The target is a response regulatory domain-containing protein.

Target sequence: MPKVLLVEDDEMLHGMYTQKFKTQGYEVVSAYNGADGIKLAEAEHPDVILLDVIMPKMDGFVALKKLRKGSTTAKIPVILLTNLGQEEDVRKGRELGADDYFIKANHTPTEVVEKVKALLNK

Starting nanobody (VHH), numbered sequentially along the chain: EVQLVESGGRLVRTGGSLRLSCAASGSLSSIEIVGWFRQAPGKEREVVALIFFRTDITWHADFVKGRFTISRDNAKNTVYLQMNSLKPEDTAVYYCAAREIGSRGPYWGQGTQVTVSS

Computed backbone of the complex, before any changes:
């Protein structure tokens, strides 16, 4: 069963993505901030991480940088989710090693699952 | 600050229909998303449906798709959940929640009880 780590602080969006991934046969691990996301990535070894960029305490770019430095987490695919599609933010995400970048307002949960499936060849 | 009041929950028979209302008051100009959640006794709260105010895009959980419909009335600052073909497993306290642009919230209502008898 493929495992998704979802790092998203908003309970409404978190619930929407979790429900969709579970109905598509994924195990979902939930983190509500960047620091817990890093801890769970290390503990659960997910097949993919969905990482919100704008979060309190530790934003998604900081979390991604830390994941890429961790010996057990550096290779885990990461898709960034964001409310804004500014070219500077997309470039920053790519430079930090994100595997893909989604603007949340432009994509349905089904489209997000399809991108994860394509990334994992499923 | 946004205040939310749910209403319309009651006892209905299996196969019945019910419409829940979520009236919003306070500083409403910045609301981005409104949604319905439910929590059955002994279970975790789960999202049922969302509506995105900027685009009017709606989303419904698969377990209610085809039976429940979220909608809104901008003139009344009210969001609705039309529930059709109700089943005993739909029995829960239903909560309205709203999120403001810029990550304020979510704000939660106090909930309204829906009970579906067999």
């Amino acid at each position: 069963m493929p495992k998704v780590l979802l790092v998203e602080d908003d309970e409404m969006l978190h619930g929407m993505y979790t429900q969709k991934f579970k109905t598509q046969g994924y195990e979902v691990v939930s983190a509500y901030n960047g620091a817990d996301g890093i801890k769970l990535a290390e503990a659960e070894h997910p097949d993919v991480i969905l990482l919100d960029v704008i979060m309190p305490k530790m934003d998604g770019f900081v979390a991604l940088k830390k994941l890429r430095k961790g010996s057990t987490t550096a290779k885990i695919p990461v898709i960034l989710l964001t409310n804004l599609g500014q070219e500077e933010d997309v470039r920053k995400g790519r430079e930090l090693g994100a595997d893909d970048y989604f603007i949340k307002a432009n994509h349905t949960p089904t489209e997000v699952v399809e991108k994860v499936k394509a990334l994992l060849n499923k | 600050e946004v205040q939310l009041v749910e209403s319309g929950g009651r006892l209905v028979r299996t196969g019945g229909s019910l419409r829940l209302s979520c009236a919003a008051s306070g500083s409403l100009s910045s609301i981005e998303i409104v949604g319905w959640f439910r929590q059955a006794p002994g279970k975790e709260r789960e999202v049922v449906a969302l509506i995105f105010f900027r685009t009017d895009i709606t989303w419904h959980a698969d377990f209610v798709k085809g039976r429940f419909t979220i909608s809104r009335d901008n003139a009344k600052n009210t969001v609705y959940l039309q529930m059709n073909s109700l089943k005993p497993e739909d029995t829960a306290v239903y909560y309205c929640a709203a999120r403001e642009i810029g990550s304020r919230g979510p704000y939660w209502g106090q909930g309204t009880q829906v009970t579906v008898s067999s």

All structures and binding outcomes described here are computed predictions, not measurements.

The first variant, F52I/R99E, ranks lower than the starting design, which remains the parent. In the parent, the binder's Phe52 in CDR2 lies against target Leu13 and Met16, while Arg99 in CDR3 forms a salt bridge with target Asp10. The variant has no reliably predicted binding mode. A glutamate facing Asp10 would be repelled, and isoleucine offers less surface than a phenyl ring, so either edit could be responsible.

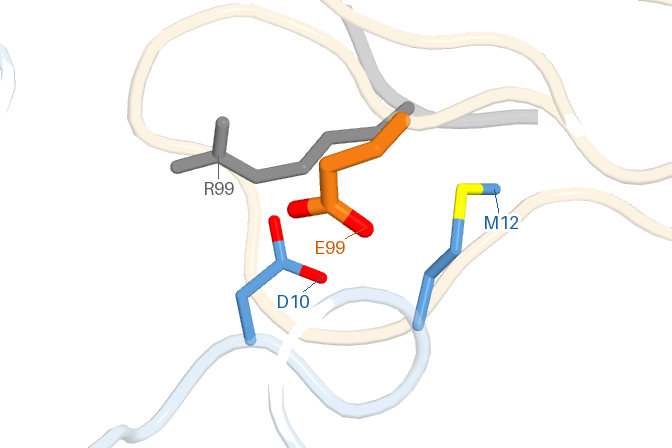
R99E beside target Asp10 and Met12, with the old side chain in gray, the new one in orange and target residues in blue. Here and below, any dashes link polar atoms that lie close in one sampled model; only those that persist from model to model count as bonds in the text.

V34I/A98D is also disfavored by the calculation. The binder's Val34 in CDR1 and Ala98 in CDR3 only graze target Met12, and once they are edited the complex cannot be modelled with confidence. Such marginal contacts explain little, though a charge or extra bulk here might disturb the nanobody's own packing.

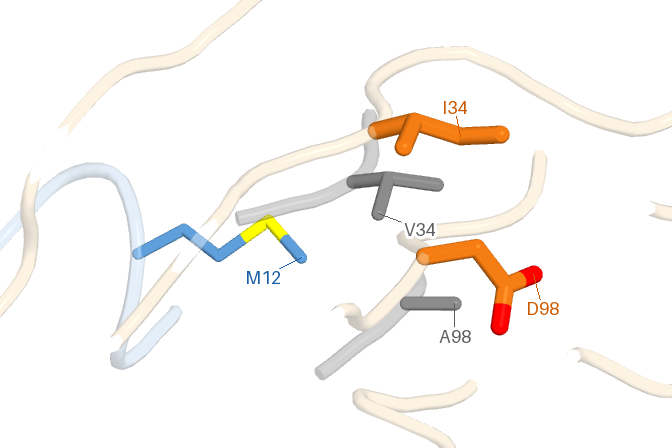
V34I and A98D, shown with target Met12.

I57M ranks higher and becomes the parent. Ile57, in the binder's CDR2, has no consistent partner, whereas methionine settles against His107 and Thr108 in a target loop. The longer, unbranched side chain probably reaches a surface that isoleucine cannot, and that seems to outweigh the loss of contact between binder Ala97 and target Met12.

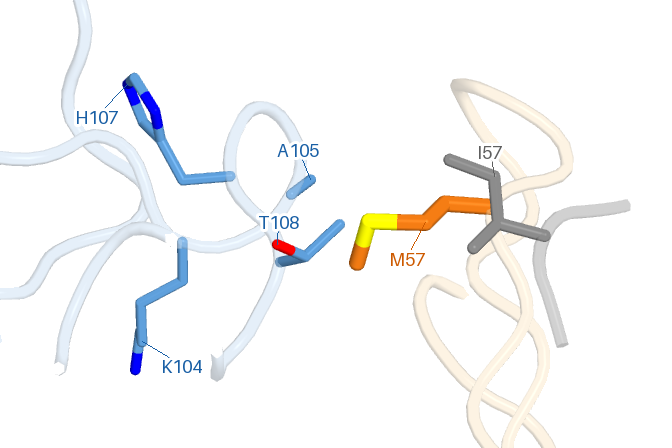
I57M with target Lys104, Ala105, His107 and Thr108.

The calculation strongly disfavors L50F. Leu50, in CDR2 of the parent, rests on Met12 and Met16, a turn apart on a target helix. With phenylalanine there, no dependable complex emerges. Both side chains are hydrophobic, so the likely problem is shape: a larger, rigid ring may hold the helix away from the binder.

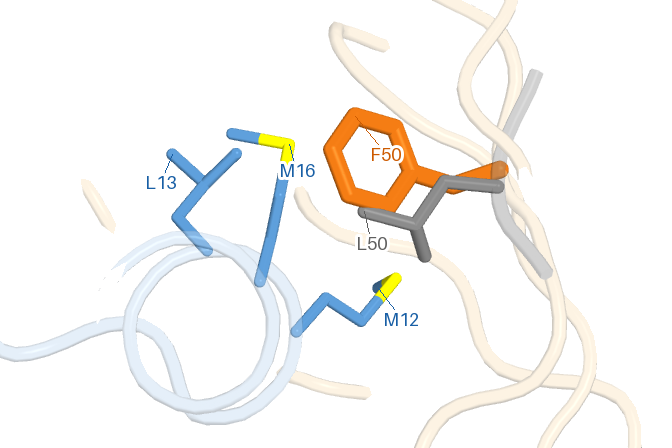
L50F with target Met12, Leu13 and Met16.

I33L/P106N is favored, and both edits join Met57 in the parent. In CDR1, Leu33 keeps the contacts isoleucine makes with target Met12 and Leu13. In CDR3, the binder's Asn106 hydrogen-bonds to target Asp10, where proline has no lasting contact.

The surroundings adjust too. Binder Arg99 adds a salt bridge to target Asp9 and no longer sits near the like charge of target Lys104. Binder Phe52 trades target Met16 for Lys104, and binder Ala97 regains target Met12. Better charge pairing plausibly contributes, but the gain cannot be assigned to either edit alone.

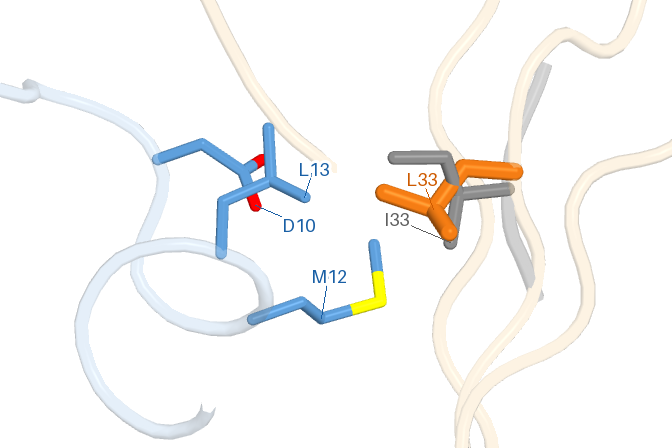
I33L with target Asp10, Met12 and Leu13.

M57T ranks below this parent. Threonine, apparently too short, gives up the packing against target His107 and Thr108. The binder also loses the contacts of Phe52 with target Lys104 and of Arg99 with target Asp9, along with the packing of Thr55 on target Ala105. New contacts with target Met16, Ile54 and Asn83 do not compensate, which suggests that Met57 helps set how the whole nanobody sits.

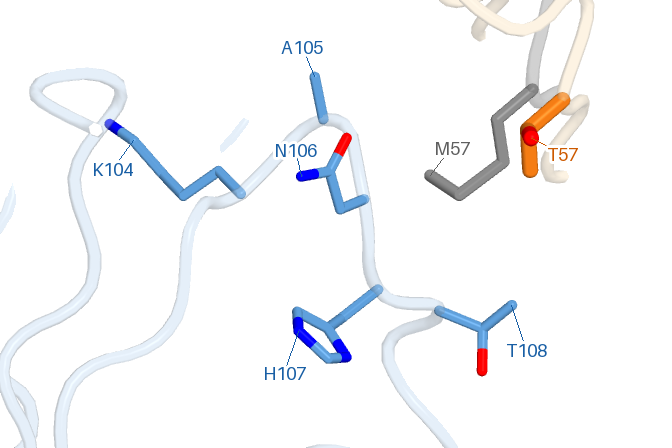
M57T alongside the target segment from Lys104 to Thr108.

G35W/R99I ranks far lower. In the parent, Gly35 of CDR1 just brushes target Met12, and Arg99 pairs with target Asp9 and Asp10. The variant cannot be placed on the target with any certainty. Tryptophan may fill the space Met12 needs, and isoleucine cannot form salt bridges, but the two effects are not separable here.

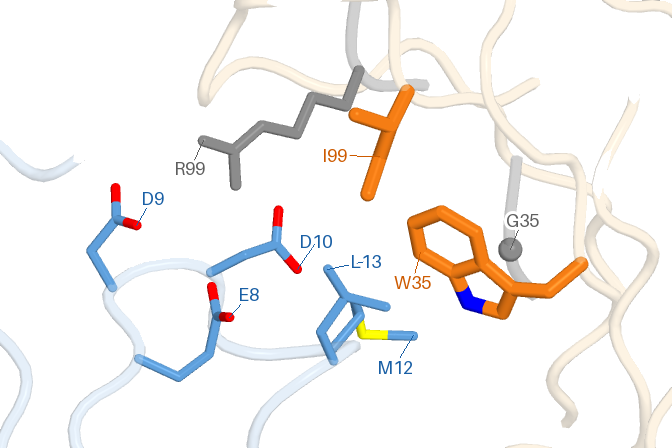
G35W and R99I with target Glu8, Asp9, Asp10, Met12 and Leu13.

E32D/A97F is likewise heavily disfavored. The binder's Glu32 in CDR1 makes only glancing contact with target Asn83, while Ala97 in CDR3 sits against target Met12. No trustworthy arrangement is predicted after the edits. A phenyl ring in place of a methyl group could well crowd Met12, although an effect of shortening the acidic side chain cannot be excluded.

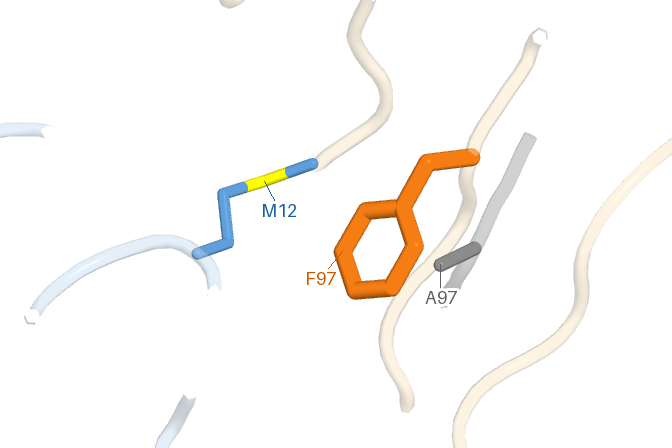
A97F with target Met12.

With M57I/N106H, the design ranks far below the parent. Ile57 touches the target's Asn106 in place of His107 and Thr108. The binder's His106 retains the hydrogen bond to target Asp10 and adds packing on Met12, yet binder Arg99 loses target Asp9 and again lies near Lys104. Binder Phe52 and Thr55 also lose packing against target Lys104 and Ala105, respectively. The result fits the earlier preference for methionine over isoleucine, though histidine may share the blame.

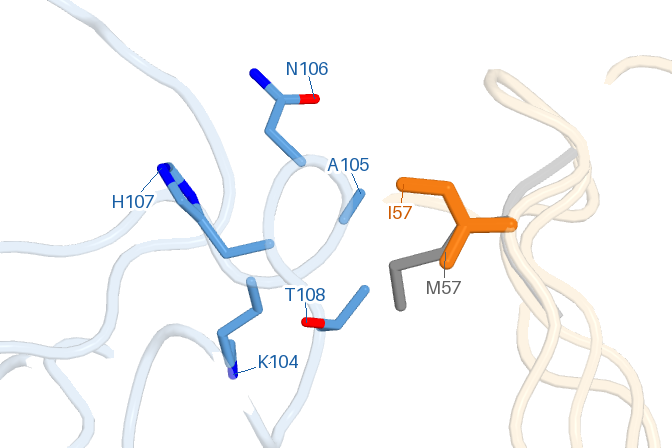
M57I with target residues Lys104 through Thr108.

E100L/N106T ranks about level with the parent and is not carried forward. Position 100 in CDR3 has no persistent contact with the target as either glutamate or leucine. Threonine at binder position 106 gives up the hydrogen bond to target Asp10 and merely skims Asp10 and Met12. Unless the two edits offset each other, that hydrogen bond appears to be worth little.

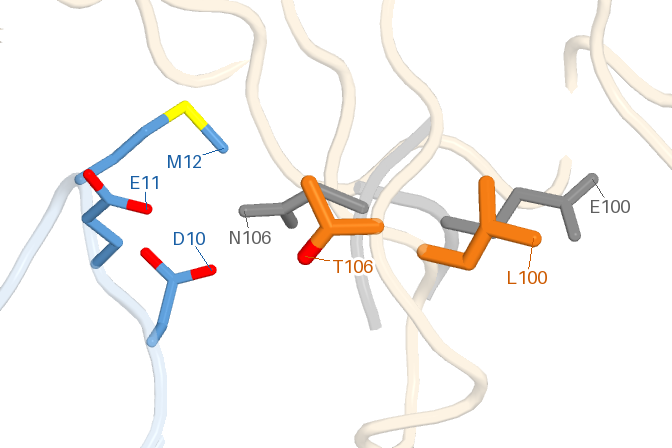
E100L and N106T with target Asp10, Glu11 and Met12.

The calculation disfavors M57R/N106H. Arg57 hydrogen-bonds to the backbone of target Ala105 instead of lying against His107 and Thr108, while the binder's His106 keeps the bond to target Asp10. Binder Thr55 loses its own hydrogen bond to Ala105, Phe52 comes off target Lys104 and Ala105, and Arg99 ends up near that lysine. The new polar contact seems a poor exchange for the packing, although the edits are not tested apart.

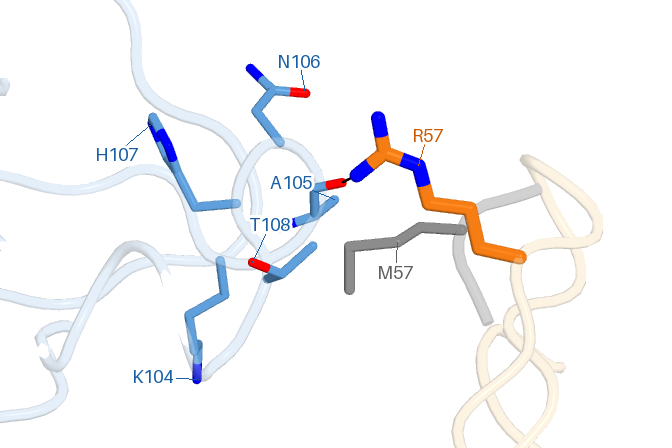
M57R beside the target stretch from Lys104 to Thr108.

M57N/N106K also ranks lower. The binder's Lys106 forms salt bridges with target Asp9 and Asp10, a good chemical match for that acidic loop. Asn57, however, leaves target His107 and Thr108 and hardly reaches Ala105. Binder Thr55 lets go of Ala105, Phe52 loses target Lys104, and Arg99 again approaches that positive charge. Whatever the new salt bridges offer, it apparently does not cover the losses around CDR2.

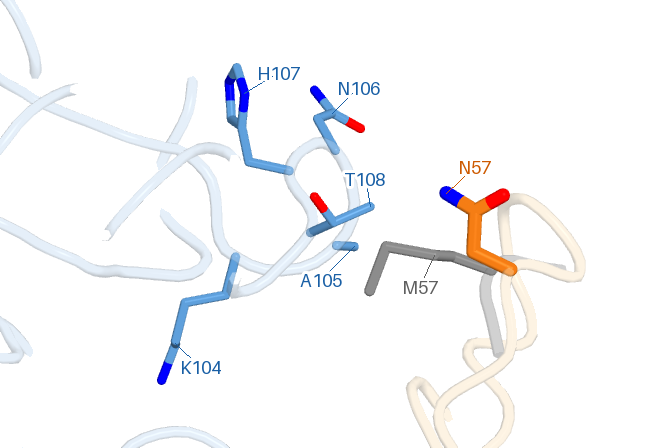
M57N with target Lys104, Ala105, Asn106, His107 and Thr108.

On its own, M57F is disfavored. The ring does find the target, but against Thr108 and Pro109 rather than His107 and Thr108. Binder Phe52 loses target Lys104, and Thr55 loses both its packing and its hydrogen bond with target Ala105. Hydrophobicity alone thus seems insufficient: methionine's flexibility may let it fit without dislodging its neighbors.

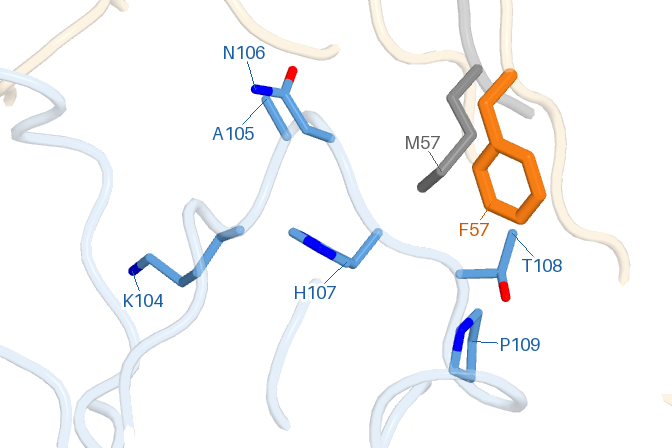
M57F with target residues Lys104 through Pro109.

R54N/T55G ranks below the parent. In the parent's CDR2, Arg54 leans on target Leu84, and Thr55 both touches target Ala105 and hydrogen-bonds to its backbone. Neither replacement keeps a stable contact. The smaller residues presumably fall short of the target, and glycine may also loosen the loop.

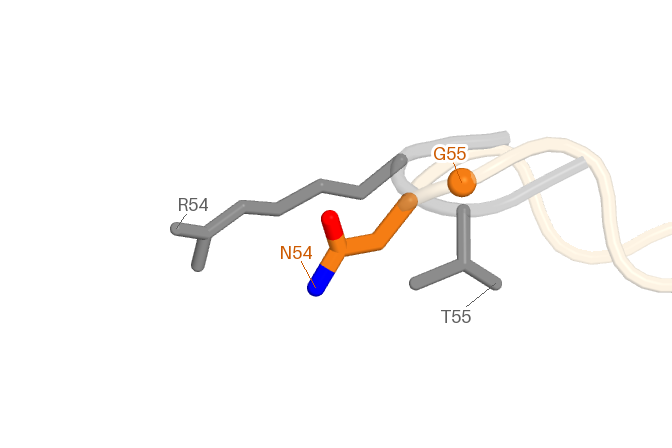
R54N and T55G, with the old binder laid onto the new pose and no target residue close enough to draw.

G35N/R54Y is strongly disfavored by the calculation. The edits replace binder Gly35, which lightly touches target Met12, and Arg54, which contacts target Leu84, and the resulting complex is too uncertain to interpret. Both variants that put a side chain at position 35 fare badly, as expected if Met12 needs that space, but each carries a second edit that could account for the drop.

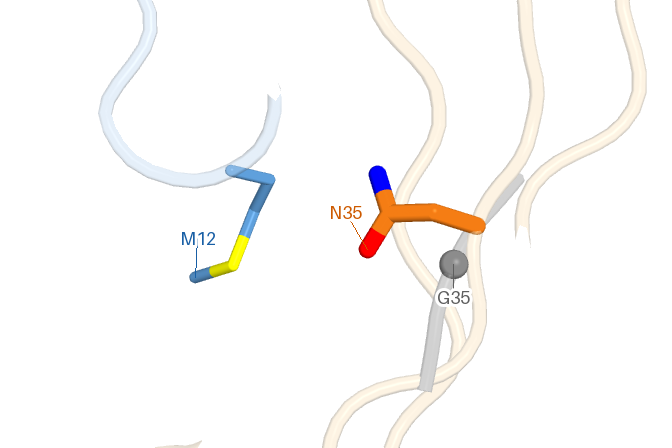
G35N with target Met12.

I31F/F53I ranks higher, and the pair is carried into the parent. Neither position 31 in CDR1 nor position 53 in CDR2 makes a sustained contact with the target, before or after, so the contacts do not explain the gain. An indirect effect on the shape of the binder's loops is possible.

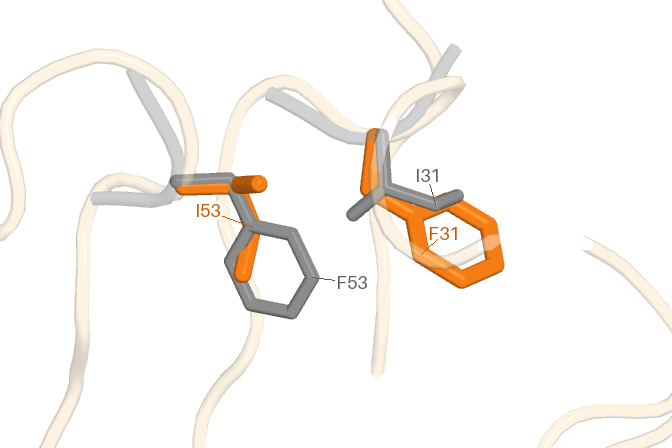
I31F and F53I, with no target residue near enough to be shown.

L33R/N106S leaves the ranking essentially unchanged, so the parent stays. Arg33 preserves leucine's packing against target Met12 and Leu13 and adds a salt bridge to Asp10, but it also brings positive charge near target Lys104. The binder's Asn106 is only in light contact with the target in this parent, as is the serine replacing it. Elsewhere, binder Asp62 gains packing on target Gln19, while binder Ala97 and Trp108 lose target Met12 and Glu11, respectively. The gains and losses may simply cancel.

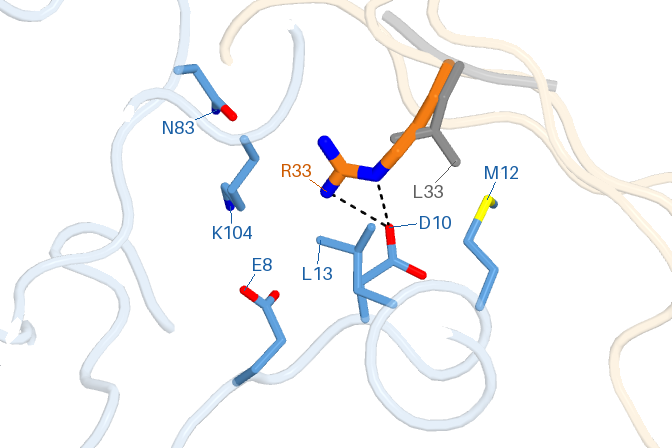
L33R with target Glu8, Asp10, Met12, Leu13, Asn83 and Lys104.

The best design overall carries I31F/I33L/F53I/I57M/P106N. It ranks far higher than the starting nanobody, and its interface is predicted with confidence.

Final sequence: EVQLVESGGRLVRTGGSLRLSCAASGSLSSFELVGWFRQAPGKEREVVALIFIRTDMTWHADFVKGRFTISRDNAKNTVYLQMNSLKPEDTAVYYCAAREIGSRGNYWGQGTQVTVSS

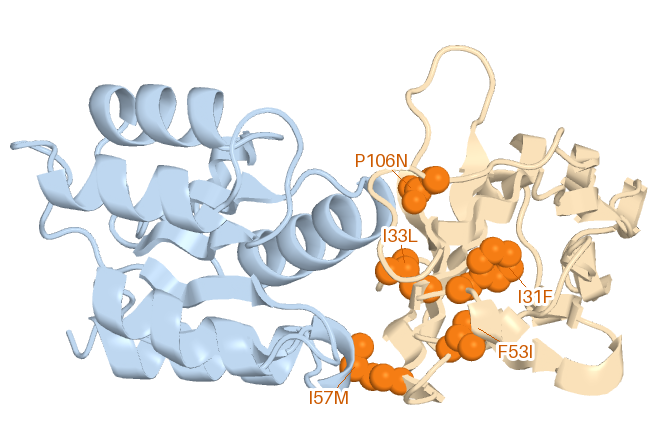
The whole final complex, with the target in pale blue, the binder in pale orange and side chains that differ from the start as orange spheres.

Against this target, the predictions favor a snug hydrophobic surface for the helix bearing Met12, Leu13, Gly15 and Met16. The binder supplies it with Leu33, Phe37, Val47, Leu50, Phe52, Trp59 and Ala97. Beside it, positive side chains meet the target's acidic patch: binder Arg99 pairs with Asp9 and Asp10, and Arg45 with Glu11, against which binder Trp108 also rests. Along target Lys104 to Thr108, the calculation prefers a flexible methionine at binder position 57, supported by Phe52 and by the hydrogen bond from Thr55 to the Ala105 backbone. Binder Arg54 extends the interface to target Leu84.

The predictions argue against an aromatic ring at binder position 50 and against branched, short or aromatic substitutes for Met57. With less certainty, since the evidence comes from paired edits, they favor keeping binder positions 35 and 97 small and retaining Arg54, Thr55 and Arg99. Binder positions 33, 100 and 106 appear more tolerant, but variants that gain polar contacts while giving up the packing around Met57 consistently rank lower.